# A nanobody against a bacterial DUF2769 protein

The target is a bacterial protein containing a DUF2769 domain. The site combines helices and loops, with a methionine-rich hydrophobic patch alongside polar and charged side chains.

Target sequence: MPRVEYNQDNAQKCQCGVCPVQTQSECVKNLMMKMKQMKAQMEQTPENKMPEPKDMPGLYCAIGKAYCQDLDPTKGCVCPTCDVWKENNLKSKYYCQKGNAEVIG

Starting nanobody (VHH): QVQLVESGGGLVQPGGSLRLSCVASGFPSEYNLRARYGWFRQAPGKEREGLSRIGGGYFGFTSYSDSVKGRFTISRDNAKNTVYLQMNSLKPEDTAVYYCARKDSSSGSSDEYDYWGQGTQVTVSS

Predicted structure:
């Protein structure tokens, strides 16, 4: 079993969507627009499907380094404020740059 | 002063549909995007049950309890600070007071929501 599961429950708790490390990335902005369009088309369905990891601008503690190359690691990481981080007893930060929780803890 | 106000409850026949709304007002605007919301319900003599949750940010990932998965859909409109619960295929067992809850803080457990509405009654009569 992975240290952090890649599922809807963890995704809804994830704080990466408002993390300064990625919020100015054009690549991430494009992913968010794509997901927003897909969500609008799927609002009639009772359940969202998880995107492929390469298309997910979050849960890096589960999936590893971000596929977007234009994140700004000089900004403050918000992982310690995230319920996914707390509930899984994670200890590190900047998973989007360094790897998932199985690699860096 | 902050508050959550639910509406849209009422009486419906089995198999019917209702859409609940939860309007958030008075919250500092810097917290609105990251705020997480959930819908809960409580029937007389039963413990409060978590039904659905929706995350912050623009894509608002969702999760559902097994009892409502496939029948209920949570959504949010960030421009209106409003959260919705679309309830389809309603059953008598869905009869309860439905509550909206909001979490701004990262402290406490993920199930310890900071703000609660007063609730709206949903009655599904057979």
């Amino acid at each position: 079993m992975p240290r952090v599961e890649y599922n809807q429950d963890n995704a809804q708790k994830c704080q990466c969507g408002v993390c300064p490390v990625q919020t100015q990335s054009e690549c991430v902005k494009n992913l968010m627009m794509k997901m927003k369009q897909m969500k609008a088309q799927m609002e009639q369905t009772p359940e969202n499907k998880m995107p492929e990891p390469k298309d997910m601008p979050g849960l890096y503690c589960a999936i590893g380094k971000a596929y977007c190359q234009d994140l700004d690691p000089t900004k403050g990481c918000v992982c310690p404020t995230c319920d996914v981080w707390k509930e899984n007893n994670l200890k590190s930060k900047y998973y989007c740059q360094k790897g998932n929780a199985e690699v860096i803890g | 002063q902050v508050q959550l106000v639910e509406s849209g409850g009422g009486l419906v026949q089995p198999g019917g549909s209702l859409r609940l709304s939860c309007v958030a007002s008075g919250f500092p605007s810097e917290y609105n995007l990251r705020a997480r919301y959930g819908w809960f319900r409580q029937a007389p003599g039963k413990e409060r049950e978590g039904l659905s949750r929706i995350g912050g940010g623009y894509f608002g990932f969702t999760s559902y309890s097994d009892s409502v998965k496939g029948r209920f859909t949570i959504s949010r409109d960030n421009a209106k600070n409003t959260v919705y619960l679309q309830m389809n295929s309603l059953k008598p067992e869905d009869t309860a007071v439905y509550y909206c809850a909001r979490k701004d803080s990262s402290s406490g457990s993920s199930d310890e929501y900071d703000y609660w509405g007063q609730g709206t009654q949903v009655t599904v009569s057979s």

Both chains are numbered sequentially, without an antibody numbering scheme. All structures and outcomes here are computed predictions, and none has been checked at the bench.

Initially, the nanobody's CDR1 meets target K13, V18 and D83, CDR2 lies against target Q12, M32 and M35, and CDR3 reaches the target helix around D83. Each mutant is made from and compared with the template, the best design so far.

## CDR2 and the neighboring CDR1 salt bridge

T62A, in CDR2, leaves the ranking about where it was, so the template stays. The threonine only brushes target Q8, Q12 and N48, and alanine still grazes Q8 and N48. The hydroxyl apparently contributes little in this pose.

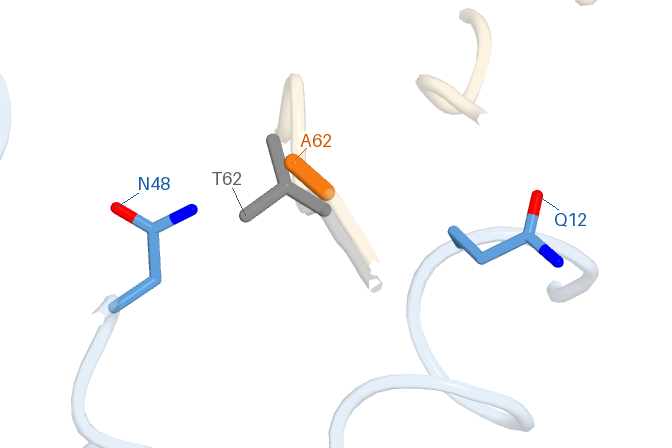
T62A near target Q12 and N48, with the old side chain in gray, the new one in orange and target residues in blue. Each close-up shows one of several predicted models, with close polar atoms joined by dashes; some don't hold up in repeat predictions, and the text doesn't count them.

The CDR2 pair R53L and F59R is disfavored by the calculation. In the template, R53 rests against target Q12, and F59 against target G17, M32, M35 and P57. The mutant cannot be placed reliably. A charge on that nonpolar surface is a plausible cause, but either mutation could be responsible.

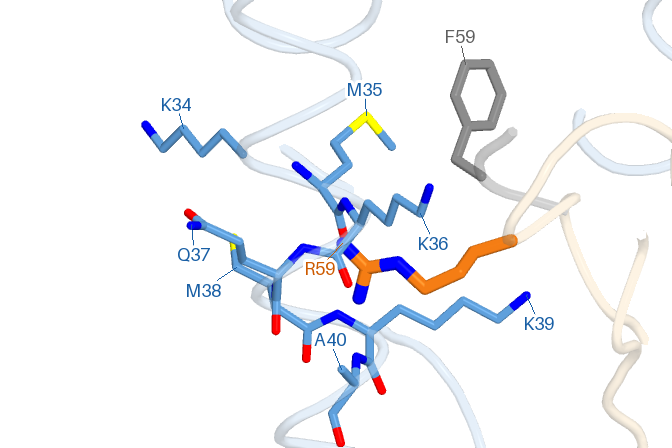
F59R laid onto the template's pose, near target M35, K36 and K39.

Computed binding goes down with R36L in CDR1. The arginine lies along target K13 and forms a salt bridge with target D83. Leucine is shorter and neutral, so losing that pairing probably explains why the mutant has no well-defined pose.

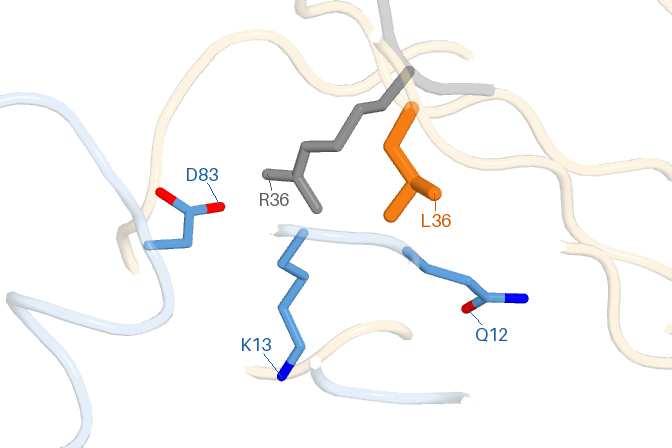
R36L with target Q12, K13 and D83.

## CDR2 position 61 and the hydrophobic patch

F61A ranks worse. The phenylalanine sits among target A11, Q12, M35, P51 and M56, and a methyl group presumably leaves most of that space unfilled. No dependable model of the complex emerges.

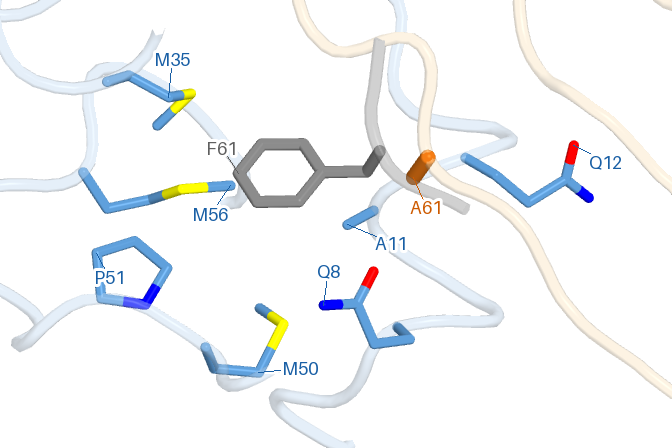
F61A among target A11, Q12, M35, P51 and M56.

The F61R mutant is expected to be a weaker binder. Its placement is uncertain, but size alone seems insufficient here: arginine is large, yet brings a charge to the mostly nonpolar surface that the ring covers.

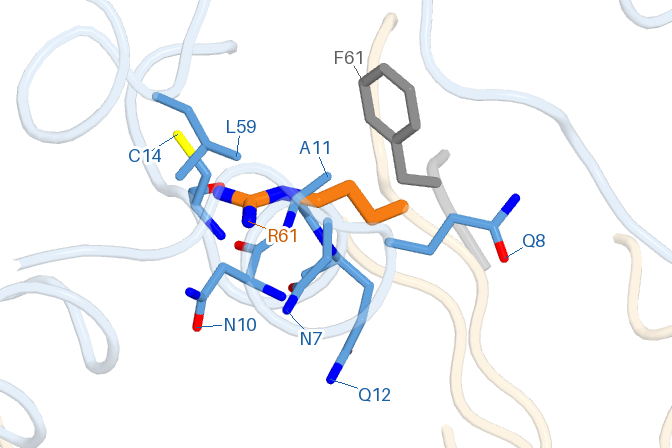
F61R superposed on the template's pose, near target Q8, A11 and Q12.

Combining F61D with S110D in CDR3 lowers computed binding. Binder S110 contacts target K13 and D83 and hydrogen-bonds to target E87. One new carboxylate would therefore face acids and the other a hydrophobic patch, though without a trustworthy pose both penalties are conjecture.

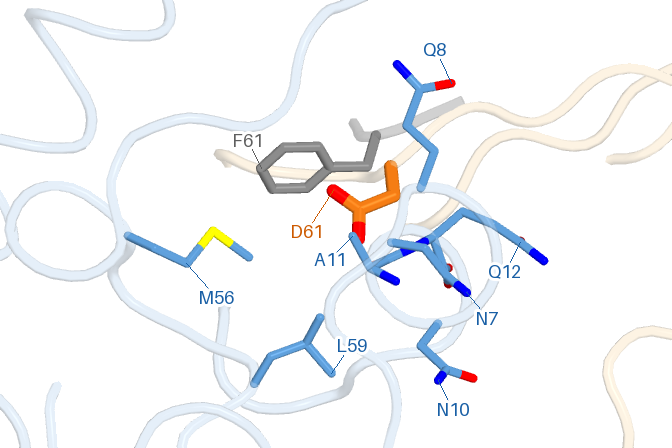
F61D laid onto the template's pose, near target A11, Q12 and M56.

The calculation disfavors F61L together with S110D. Leucine keeps position 61 hydrophobic but gives up the flat ring, while aspartate again risks repulsion from target D83 and E87. The binding mode is unresolved, and this mutant cannot separate the two effects.

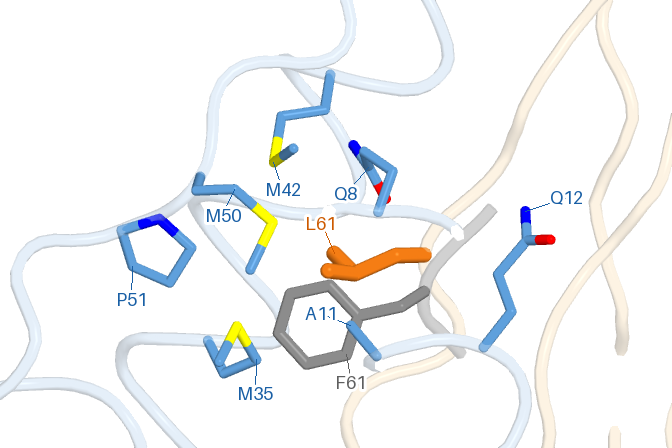
F61L with target A11, Q12, M35, M50 and P51.

## Around the target's M32, M35 and D83

Y58F in CDR2 with K103R in CDR3 ranks better and becomes the template. Without its hydroxyl, the ring at 58 keeps target M32 and also reaches target G17. Where K103 only skims target D83, arginine makes a salt bridge, despite the nearby positive charge of target K86. Elsewhere, binder F59 gains a backbone hydrogen bond to target K39, and binder S106 loses one to target K86. The salt bridge is an attractive explanation, but neither mutation can take the credit alone.

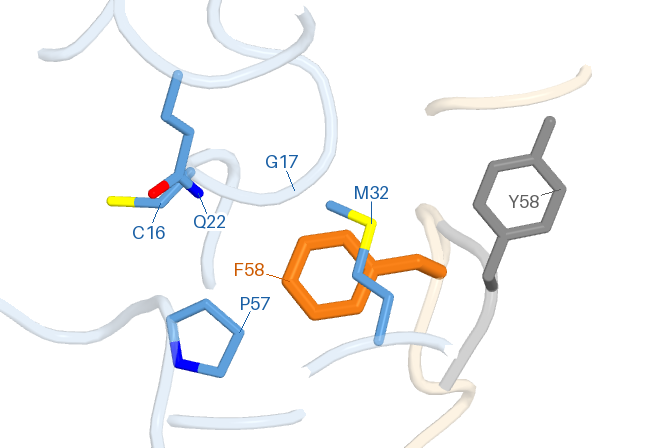
Y58F beside target G17, M32 and P57.

F61L by itself ranks far worse. In this template the ring contacts target A11, Q12, M35, M50, P51 and M56, whereas the leucine mutant finds no convincing pose. Hydrophobicity alone appears inadequate, and the ring's breadth and shape probably matter.

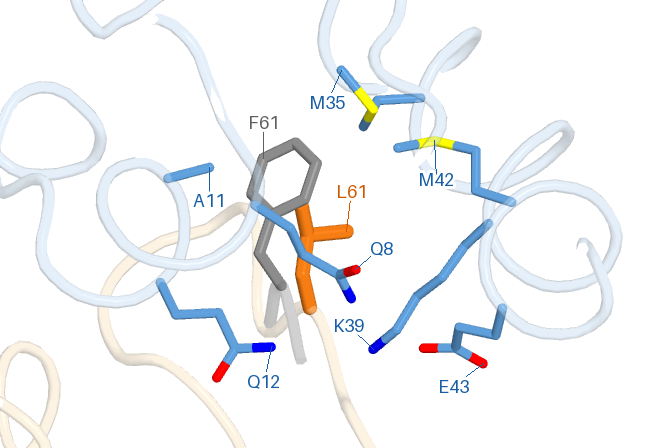
F61L near target A11, Q12, M35 and K39.

With L33I in CDR1, computed binding is essentially unchanged, and leucine stays. Isoleucine does not hold leucine's contact with target V18, and binder F58 slips off target G17, which suggests that neither contact is worth much.

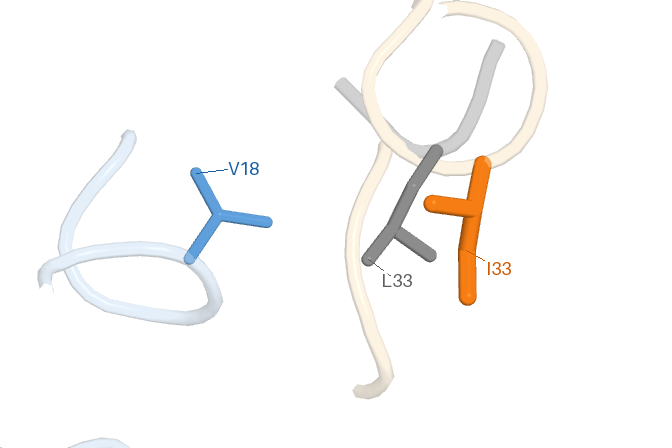
L33I next to target V18.

F58H is favored by the calculation and is carried forward. Phenylalanine lies against target G17 and M32, while histidine merely grazes target K36, and the backbone hydrogen bond from binder F59 to target K39 disappears. A smaller, more polar ring may suit this edge, but the contacts do not explain the gain.

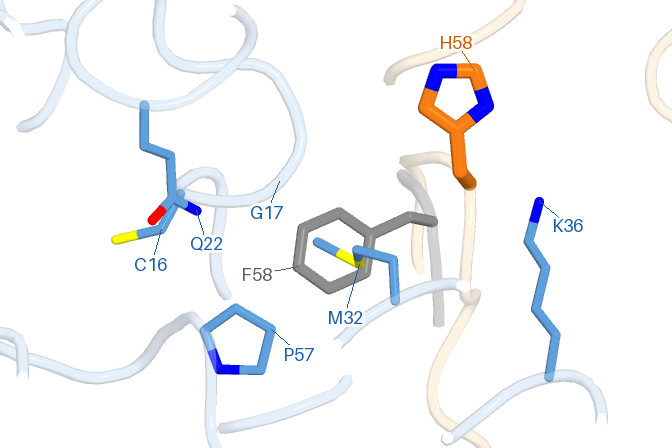
F58H with target G17, M32, K36 and P57.

F59G gives a weaker predicted binder. The ring, which now leans on target M35, K36 and K39, is removed, and glycine retains only a glancing contact with M35 and K39. Lost nonpolar packing is the likely cost.

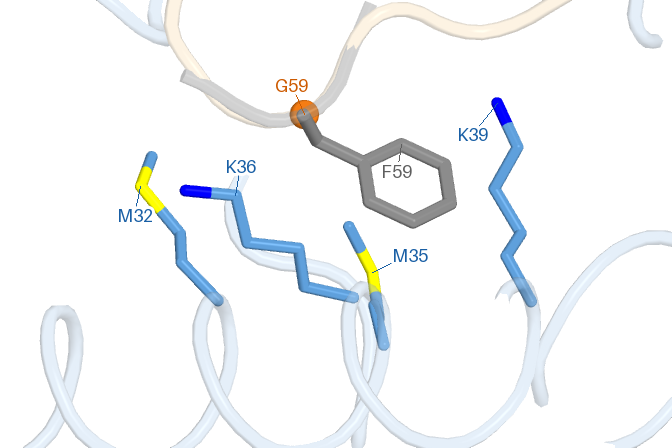
F59G beside target M32, M35, K36 and K39.

## CDR3 and the polar rim

Computed binding falls sharply when R53Q in CDR2 is paired with G108W in CDR3. Glutamine keeps arginine's packing against target Q12 and adds a hydrogen bond to it, while neither residue at 108 touches the target consistently. These contacts do not account for the drop. Replacing glycine could restrict the loop, or the arginine's charge could matter.

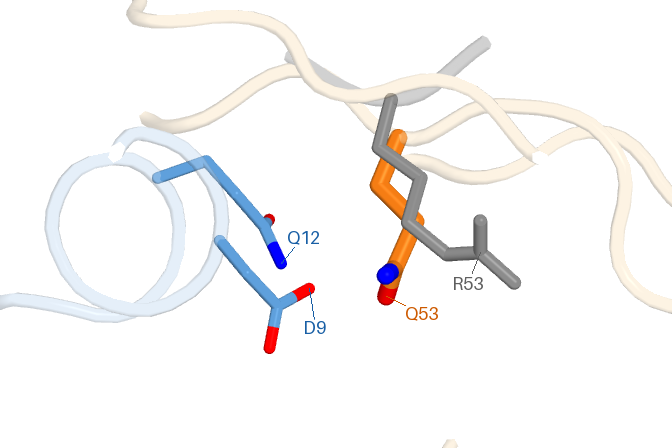
R53Q with target D9 and Q12.

S106G, in CDR3, ranks about the same and is not kept. Serine has no persistent contact in this template. Glycine makes a main-chain hydrogen bond with the backbone of target T81, but binder S107 loses its backbone hydrogen bond to target K86, so the changes may cancel.

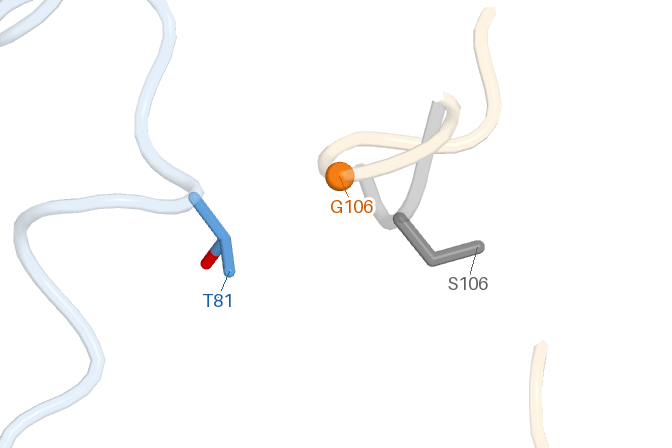
S106G beside target T81.

## The CDR2 stretch from 58 to 61

H58Y, which restores the starting residue, is disfavored. Tyrosine settles against target M32, replacing histidine's light touch on target K36. Histidine thus outranks both larger rings that contact M32, so more packing from this position does not necessarily help.

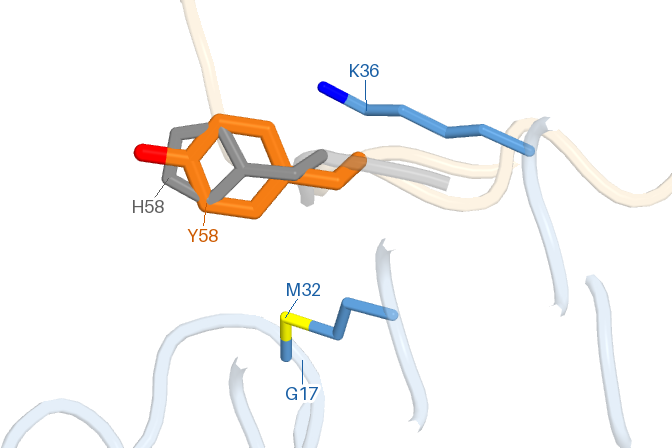
H58Y near target G17, M32 and K36.

The double mutant L33N and F59S is expected to bind more weakly. Asparagine hardly reaches leucine's partner, target V18. Serine makes a backbone hydrogen bond to target K39 but lacks the ring's packing against target M35, K36 and K39. The results for L33I and F59G make position 59 the likelier cause, without proving it.

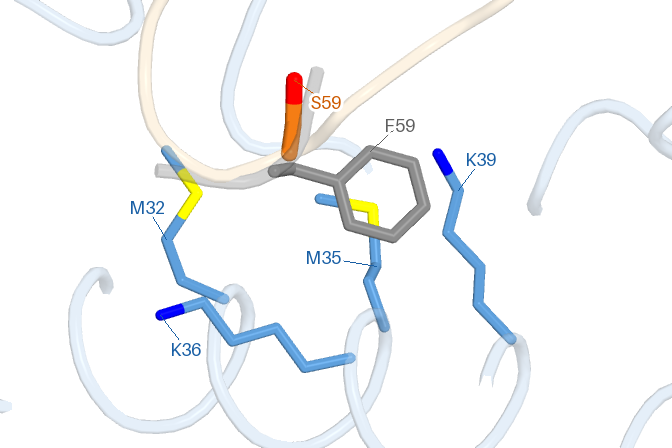
F59S with target M32, M35, K36 and K39.

Computed binding goes up with G60D, which joins the template. Glycine lightly touches target K39, and aspartate only skims target K39 and N48. The larger changes are around it: binder F59 gains target M56, and binder F61 gains target N48 and M50. Meanwhile, binder L33 and R34 release target V18, and binder S105 leaves target Q15. Aspartate may help seat the neighboring rings, perhaps aided by attraction to the lysine.

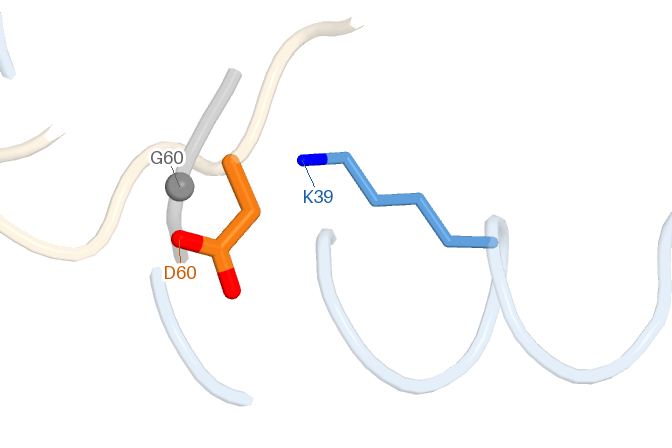
G60D beside target K39.

F61Q is strongly disfavored. Glutamine still reaches target A11 and M35, but loses the packing against target N48, M50 and P51 and the backbone hydrogen bond to target Q12. Other contacts shift too: binder T62 loses its backbone hydrogen bond to target N48, and binder R34 moves from target Q15 to V18. New contacts from binder R36 and R53 to target Q12 apparently cannot compensate.

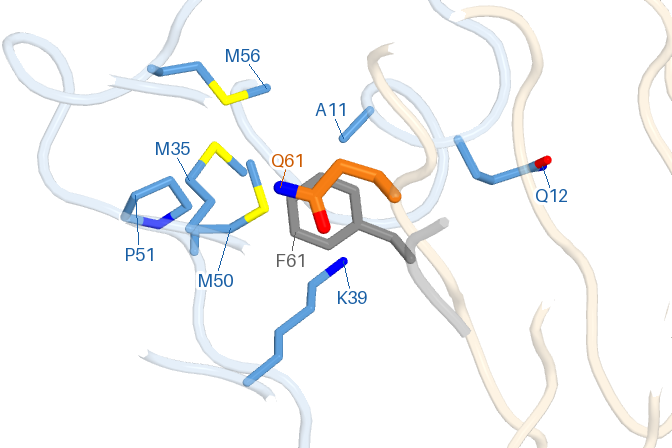
F61Q among target A11, Q12, M35, M50 and P51.

## The interface as a whole

The best design carries Y58H, G60D and K103R relative to the start and ranks far better than it. Its interface is predicted with moderate confidence.

Final sequence: QVQLVESGGGLVQPGGSLRLSCVASGFPSEYNLRARYGWFRQAPGKEREGLSRIGGGHFDFTSYSDSVKGRFTISRDNAKNTVYLQMNSLKPEDTAVYYCARRDSSSGSSDEYDYWGQGTQVTVSS

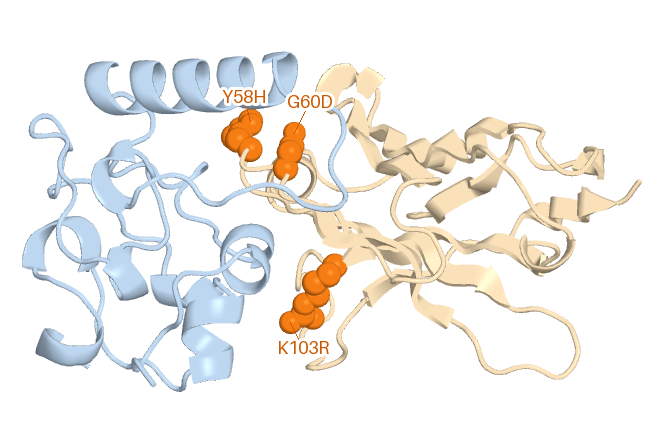
The final complex, with the target in pale blue, the binder in pale orange and side chains that differ from the start as orange spheres.

The predictions favor a binder anchored by phenylalanines at CDR2 positions 59 and 61. F61 covers target A11, M35, N48, M50 and P51, and every replacement tried ranks worse, even leucine. F59 covers the adjoining surface around target G17, M32, M35, M56 and P57. Beside these rings, the calculation prefers polar residues that make little contact themselves: histidine at 58 and aspartate at 60.

On the charged side, the favored design pairs target D83 with binder R36 and R103, although only R36 is tested by itself. Hydrogen bonds complete the interface, from binder R34 to target Q15, from binder G56, F61 and S63 to target Q12, and from binder T62 to target N48. Binder positions 33, 62 and 106 tolerate modest changes.

The predictions argue against shrinking or charging either phenylalanine, replacing R36 with leucine, or returning a larger ring to 58. R53L, R53Q, G108W, S110D and L33N also warrant caution, though each appears only in disfavored pairs and its own effect is unknown.